# Minibinder substitutions against Methanobrevibacter flavodoxin

Target, flavodoxin from Methanobrevibacter: MVNNLVAYFSCTGTSKNAAIKLANVVDGDLFEILPETPYSSDDLNYRNSESRNVKERDGKEIPKVSTKVNDINQYDTVYLVFPIWWYVAPKIINSFLEEYDLSGKRIVVSYTSGGSSLGNTIPELEPSAPGAEFISGVRFTSSDSEVDIKSKLNL

Starting binder: DEAVKEGEELIKKMSFGELRSIFLEFIDKYPEFEESAQGFFKEMDAEEFFRSFKKYVLEKKNQ

Modelled complex:
Amino acid sequence: MVNNLVAYFSCTGTSKNAAIKLANVVDGDLFEILPETPYSSDDLNYRNSESRNVKERDGKEIPKVSTKVNDINQYDTVYLVFPIWWYVAPKIINSFLEEYDLSGKRIVVSYTSGGSSLGNTIPELEPSAPGAEFISGVRFTSSDSEVDIKSKLNL
Amino acid sequence: DEAVKEGEELIKKMSFGELRSIFLEFIDKYPEFEESAQGFFKEMDAEEFFRSFKKYVLEKKNQ
Repeated sequence: MVNNLVAYFSCTGTSKNAAIKLANVVDGDLFEILPETPYSSDDLNYRNSESRNVKERDGKEIPKVSTKVNDINQYDTVYLVFPIWWYVAPKIINSFLEEYDLSGKRIVVSYTSGGSSLGNTIPELEPSAPGAEFISGVRFTSSDSEVDIKSKLNL
Repeated sequence: DEAVKEGEELIKKMSFGELRSIFLEFIDKYPEFEESAQGFFKEMDAEEFFRSFKKYVLEKKNQ
């Protein structure tokens, strides 16, 4: 039996709702990637060069994850669901991946965005999970149903 | 649209500082996009913003 983890990060709920639907589609365990410090509206102020949004993207601050998967080794596939920030994954996704030995696992990278592509997301994530197979997933929107998600993933 | 595709490829080659600088310049010049520009972060429908921003990037790089 193939066991699937669906791990998500969401600030506004769109990625959470997509992840819940995806977990139903793949019969996977749902897991929330939570920061130790929640992102406030001030933290997301892209006009402020000192905000967490800007500093994390610039590599000047490393976010910490407060949640932990109990037994990562039970999962063959990890589905990621997150928003695209500045054409990459939010750096908390790198932090999440770095907590585990994911060698030999498949990592399916799915995302939410208002129109941004994956950009450089996969190359920027790969060093955080050496030996894992990164698979480009799909873009989810708030209007996607479970049927839509299943179709987009060819399941 | 070829201009949109070319703008996208230019964005992928940019440093973050350059991307943010051009992004801030774009929304200062076109304040009607300020709300939809949050589509960079807030998972909202912003297709016209992204299309226009990519063309703007191409225009800036051709100057």

All structures and binding outcomes here were predicted from models of the binder–target complex, not measured.

## Binder helices 2 and 3 around target W86

In round 1, bearing F16M/K42Q, the binder was predicted to bind less strongly than the starting parent sequence. M16, in helix 2, met the same target residues as F16: V54, R57, D58 and W86. Q42, in helix 3, lay against target T12 and kept the backbone hydrogen bond to it. The contacts did not explain the decline, and the pair was dropped.

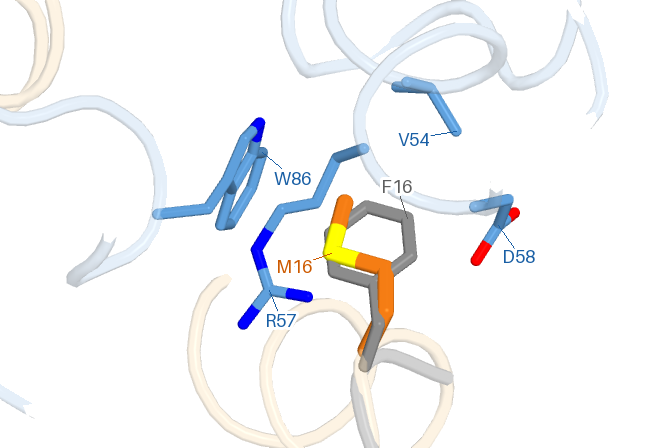
F16M beside target V54, R57, D58 and W86, with the old side chain gray, the new one orange and target residues blue. Each close-up shows one of several predicted models, with close polar atoms joined by dashes; the text counts only contacts that most of the models share.

In round 2, F41M, placed in the parent sequence, left predicted binding about where it was. In helix 3, methionine kept the phenylalanine's contacts with target N53, W85 and W86 and its backbone hydrogen bond to W85. It lost target Y46, which binder Q38 picked up. A long, flexible nonpolar chain apparently could stand in for the ring, but it was not adopted.

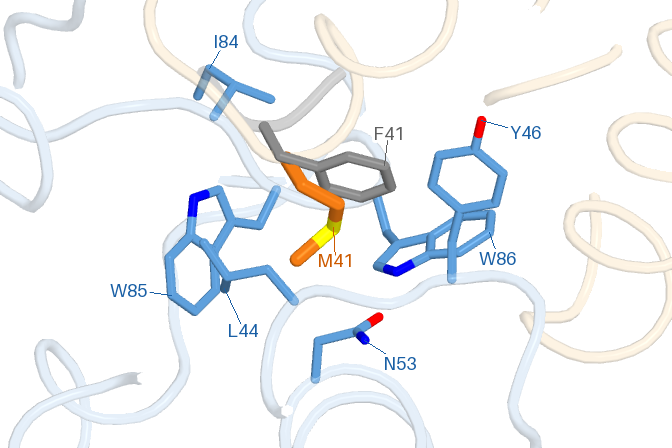
F41M among target Y46, N53, W85 and W86.

In round 3, predicted binding under R20Y/M44E was roughly preserved. R20, in helix 2, had hydrogen-bonded to the backbone of target Y46 and R47 and rested against S49, V54 and W86. Tyrosine kept all of this but the R47 bond. Binder loop position 44 only grazed target G114 before and after. The parent sequence stood.

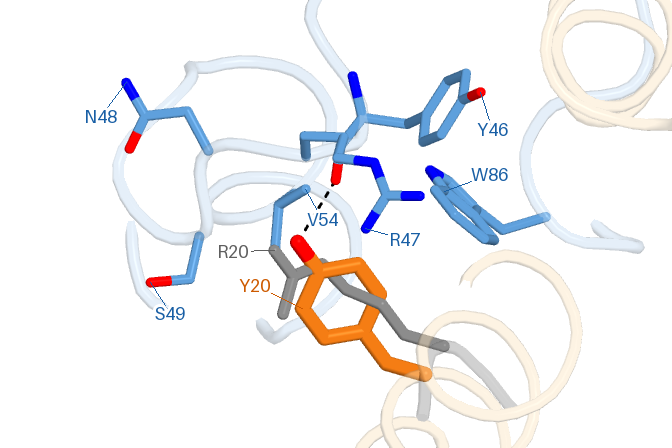
R20Y with target Y46, R47, S49, V54 and W86.

Round 4 tested R20A/K54E, and predicted binding stayed put. Alanine retained only the contact with target W86. In helix 4, binder K54 had been at the fringe of target Y87 and G115, whereas E54 leaned on Y87 and hydrogen-bonded to it. Either R20 was dispensable or the new contacts offset its loss. Neither substitution was kept.

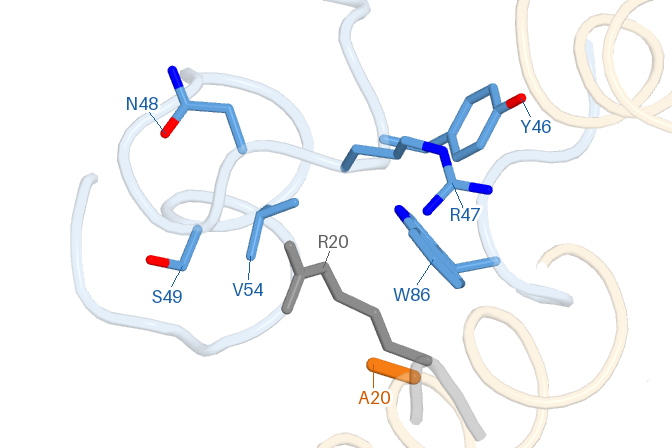
R20A with target Y46, R47, S49, V54 and W86.

## The binder loop before helix 4 and nearby helices

Round 5 made the change A46L/K54L, and the predicted outcome was a decline. L46, in the binder loop, kept the backbone-to-backbone hydrogen bond with target G114 and added some packing there, while L54 only brushed Y87. Farther away, binder I27 lost target Y46 and R47, and binder E8 lost its hydrogen bond to S117. The leucines may have shifted the fit, though neither could be singled out. Both were discarded.

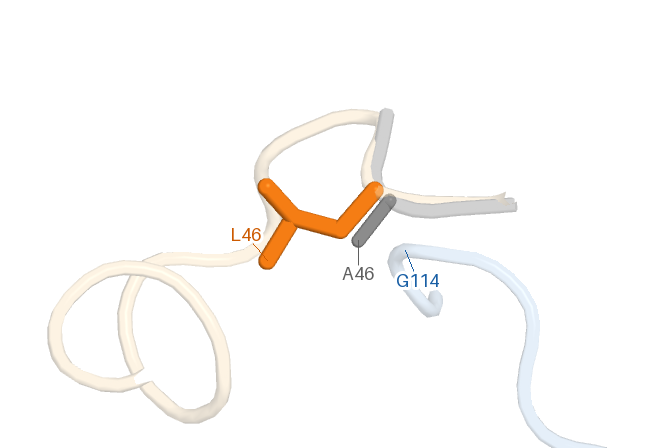
A46L next to target G114.

In round 6, bearing F41L/E43T, the binder was expected to bind less strongly. L41 gave up target Y46, N53, W85 and W86 and touched P83 instead. In the binder loop, E43 had hydrogen-bonded to target T12, S15 and T112 and lain against T14 and P83, but the shorter threonine made no lasting contact. Losing either an aromatic anchor or a carboxylate among the target's hydroxyl groups could account for the result. The pair was rejected.

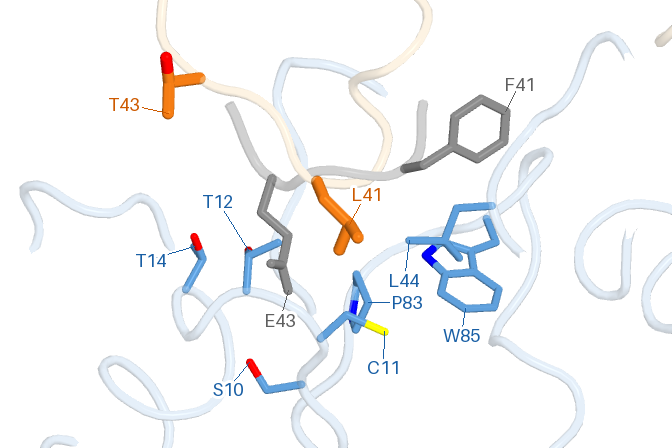
F41L/E43T with target S10, T12, T14, P83 and W85.

In round 7, L24I/F50M, placed in the parent sequence, shifted predicted binding favorably. I24, in helix 2, kept target Y46 but let go of R47. M50, in helix 4, held target G115 and S116 and traded G114 for Y87, while binder F40 moved off W86 and Y87. Binder E8 gained a hydrogen bond to the backbone of target S117, and E43 gained one to S10. Flexible methionine may have settled more easily beside Y87, but the credit could not be divided. This became the parent sequence.

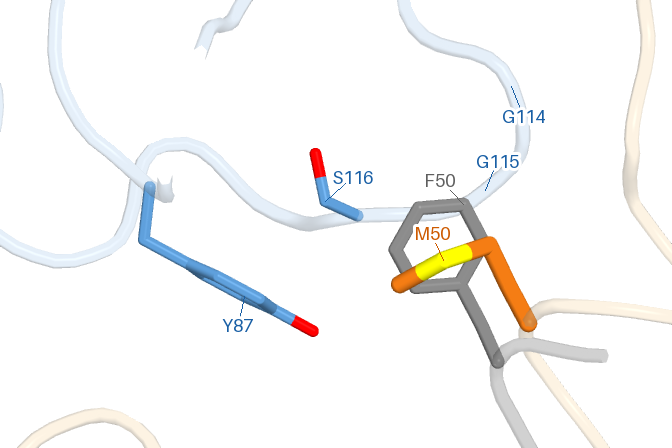
F50M with target Y87, G114, G115 and S116.

In round 8, modelled binding under D45E was essentially preserved. D45, in the binder loop, had hardly reached target G114. The longer glutamate lay against it and hydrogen-bonded to S116 and to the backbone of G115 and S116. Losses elsewhere, including binder E8's bond to the S117 backbone, may have cancelled the gain. The parent sequence was unchanged.

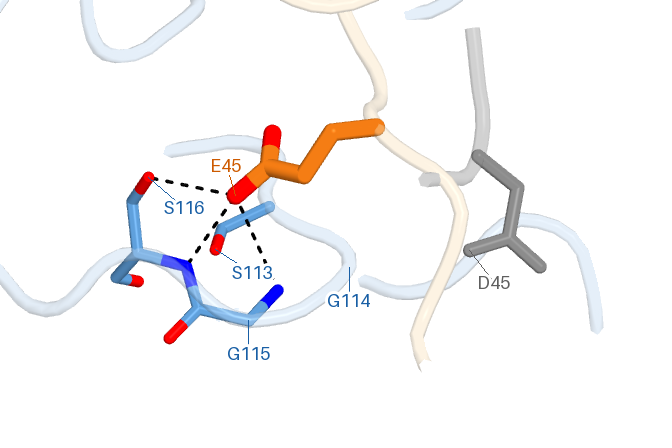
D45E beside target S113, G114, G115 and S116.

## Charged positions in binder helices 1, 2 and 4

Round 9 tried K12N, and predicted binding held about level. In helix 1, asparagine lost the lysine's contact with target G119 but kept the backbone hydrogen bond to N120. The lysine side chain seemed to contribute little, and the parent sequence stayed.

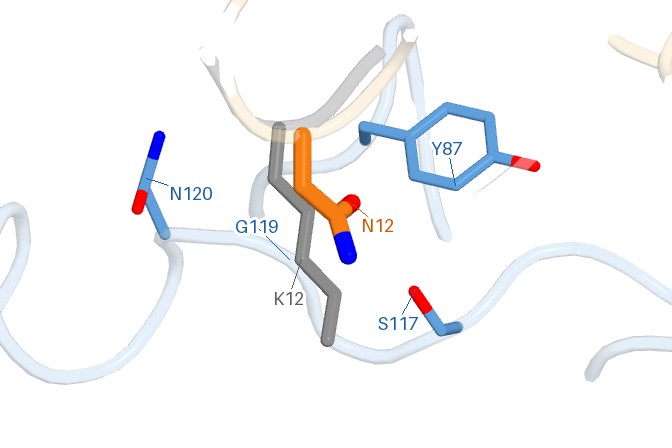
K12N near target Y87, S117, G119 and N120.

Round 10 introduced K29E, and the predicted outcome was no real change. Neither residue at this helix 2 position made sustained contact with the target, which probably explained why reversing the charge mattered so little. It was not carried forward.

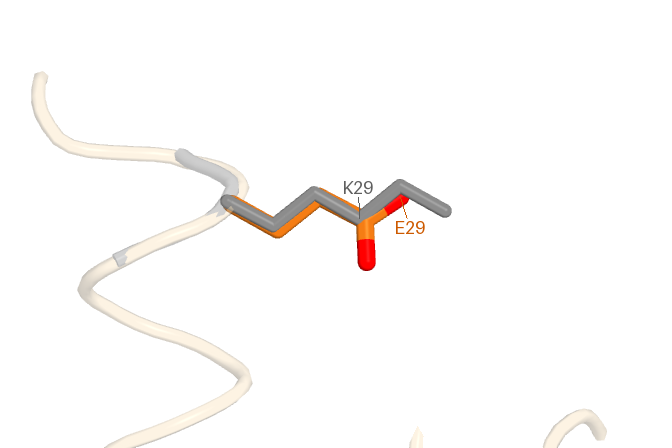
K29E, with no target residue close enough to be drawn.

In round 11, bearing E47S, the binder was predicted to bind with about unchanged strength. Serine, in helix 4, lost the salt bridge to target R139 but kept the backbone-to-backbone hydrogen bond with G114. The salt bridge therefore appeared expendable. E47 remained in the parent sequence.

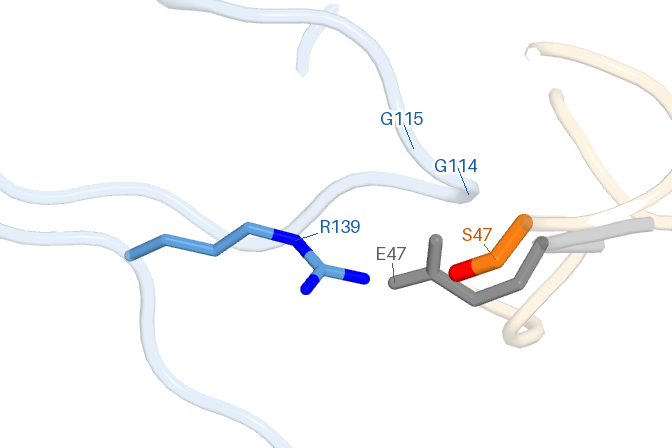
E47S with target G114, G115 and R139.

## Aromatic positions in binder helices 2 and 3

In round 12, F40Y, placed in the parent sequence, moved predicted binding in a favorable direction. F40, in helix 3, had by then been touching only target G114. Tyrosine kept that contact, lay against S116 as well, and hydrogen-bonded to S116 and the backbone of I84. The added hydroxyl probably let the ring engage this polar surface without giving up its packing. Y40 joined the parent sequence.

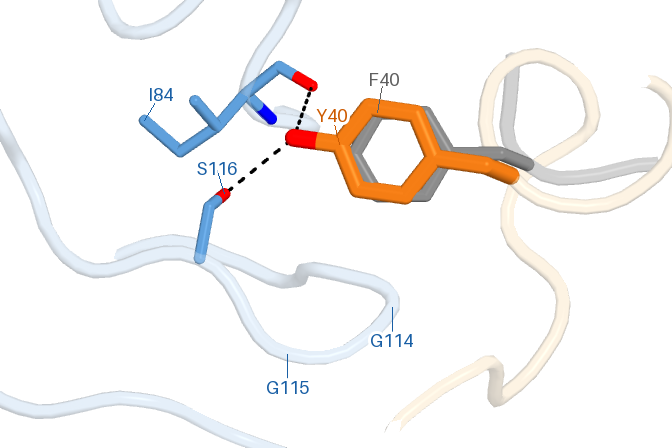
F40Y with target I84, G114, G115 and S116.

In round 13, predicted binding under F16V was severely impaired. Valine still touched target R57 and W86 but no longer reached V54 or D58, and binder Y40 lost its bond to the I84 backbone. The small, branched side chain likely left unfilled much of the space the ring had occupied. F16 was retained.

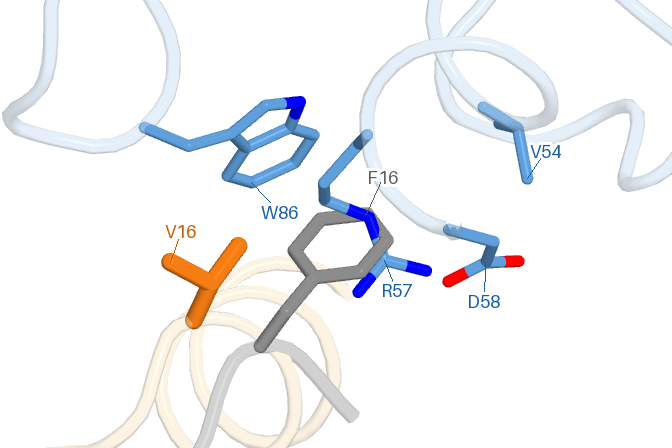
F16V with target V54, R57, D58 and W86.

Round 14 tested F16R/Y40R, and predicted binding fell sharply. The variant could not be placed reliably on the target, so its contacts were unknown. It removed both the ring beside target W86 and the ring beside G114 and S116. A positive charge near target R57 may also have been unwelcome, but neither substitution was isolated. The pair was dropped.

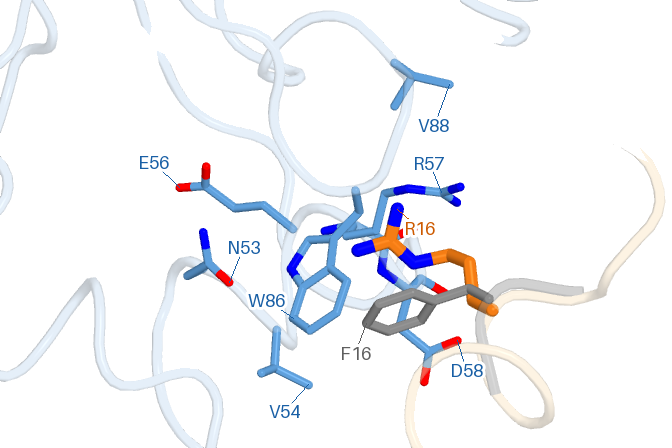
F16R, laid onto the parent sequence's pose, near target V54, R57, D58 and W86.

Round 15 made the change R20M/F41Y, and the predicted outcome was a steep decline. Again the model gave no trustworthy placement. Methionine could not have made arginine's side-chain hydrogen bonds to the backbone of target Y46 and R47, but alanine had been tolerated there in an earlier pair. Suspicion thus leaned toward Y41, whose hydroxyl might not fit among target Y46, N53, W85 and W86, though this was unproven. The parent sequence stood.

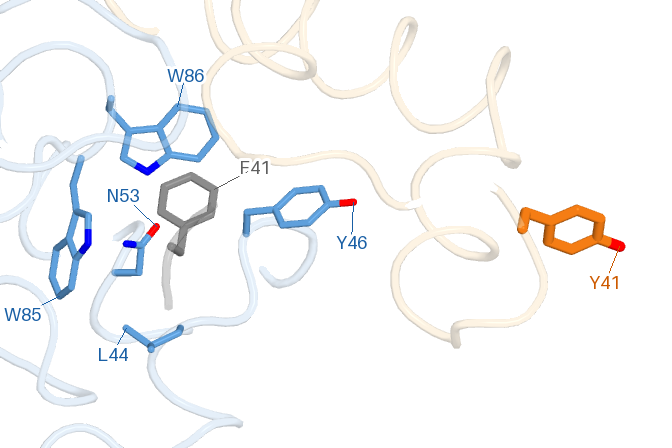
F41Y, laid onto the parent sequence's pose, among target Y46, N53, W85 and W86.

## Binder contacts around target residues 114 to 142

In round 16, bearing K12N/D45E, the binder was predicted to bind more strongly. N12 again lost target G119 and kept the backbone hydrogen bond to N120. E45, in place of an aspartate that skimmed G114, this time lay against target T141 and hydrogen-bonded to the side chain and backbone of S142. Binder K42 gained target S41, while Y40 lost its I84 bond, suggesting that bond was not essential.

Each substitution had been neutral alone, before Y40 was present. Y40 may have steered E45 away from target S116 toward a new partner, but the pairing itself could also have mattered. Both entered the parent sequence.

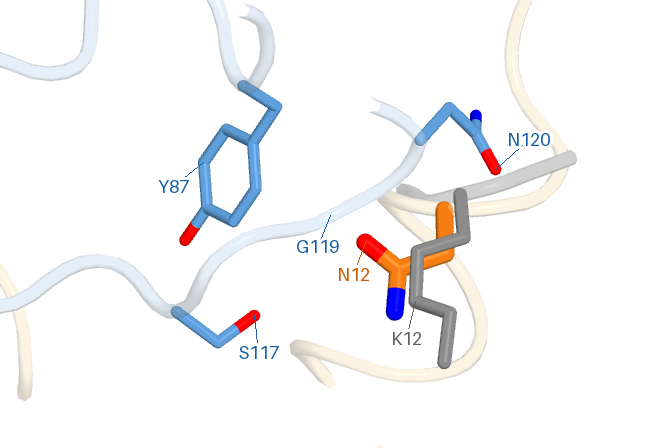
K12N near target Y87, S117, G119 and N120.

In round 17, Y40E, placed in the parent sequence, shifted predicted binding unfavorably. Glutamate still hydrogen-bonded to target S116 and added bonds to the backbone of G114 and G115, but the ring's packing against G114 and S116 was gone. Binder E45 also lost its bond to the side chain of target S142. Hydrogen bonds alone apparently could not replace the ring, and Y40 stayed.

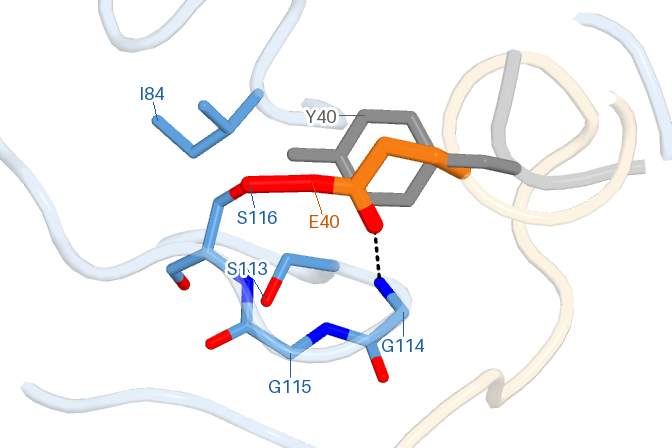
Y40E with target I84, G114, G115 and S116.

## What the target wants from a binder

The best design came from round 16 and carried K12N/L24I/F40Y/E45 in place of D45, along with F50M. It had a confidently modelled interface and was predicted to bind far better than the start.

Final binder: DEAVKEGEELINKMSFGELRSIFIEFIDKYPEFEESAQGYFKEMEAEEFMRSFKKYVLEKKNQ

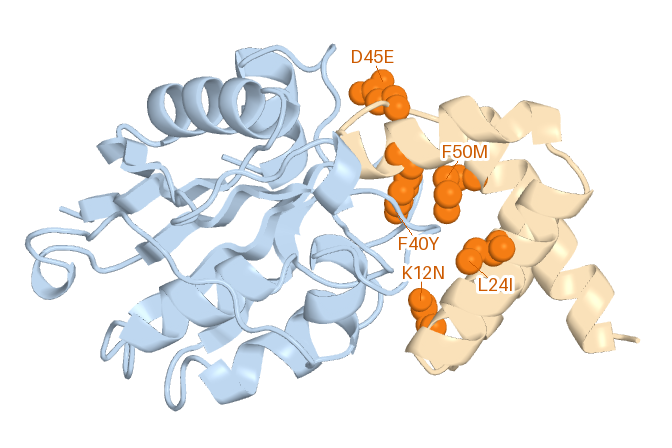
The final complex, with the target pale blue, the binder pale orange and side chains that differ from the start as orange spheres.

The predictions favored large nonpolar side chains around target W86 and Y46. Binder F16 was the clearest case, since valine there was very costly and the pairs containing methionine or arginine also lost ground. Position 41 accepted phenylalanine or methionine, whereas leucine and tyrosine appeared only in losing pairs. Binder L19, F23 and I27 also lined this surface, though they were never varied.

Along target G114 to S116, the predictions favored packing combined with hydrogen bonding, with tyrosine at binder position 40 outdoing both phenylalanine and glutamate. M50, beside target Y87, was favored together with I24. In the binder loop, the favored design used glutamates: E43 among target S10 to T14, and E45, gained together with N12, reaching T141 and S142.

Binder positions 12, 29 and 47 tolerated the substitutions tried, as did 20, 44 and 54 within certain pairs. The predictions argued against shrinking F16, replacing the ring at position 40 with a charged side chain, and combining leucines at 46 and 54. They also gave no reason to add hydrogen bonds at the expense of packing.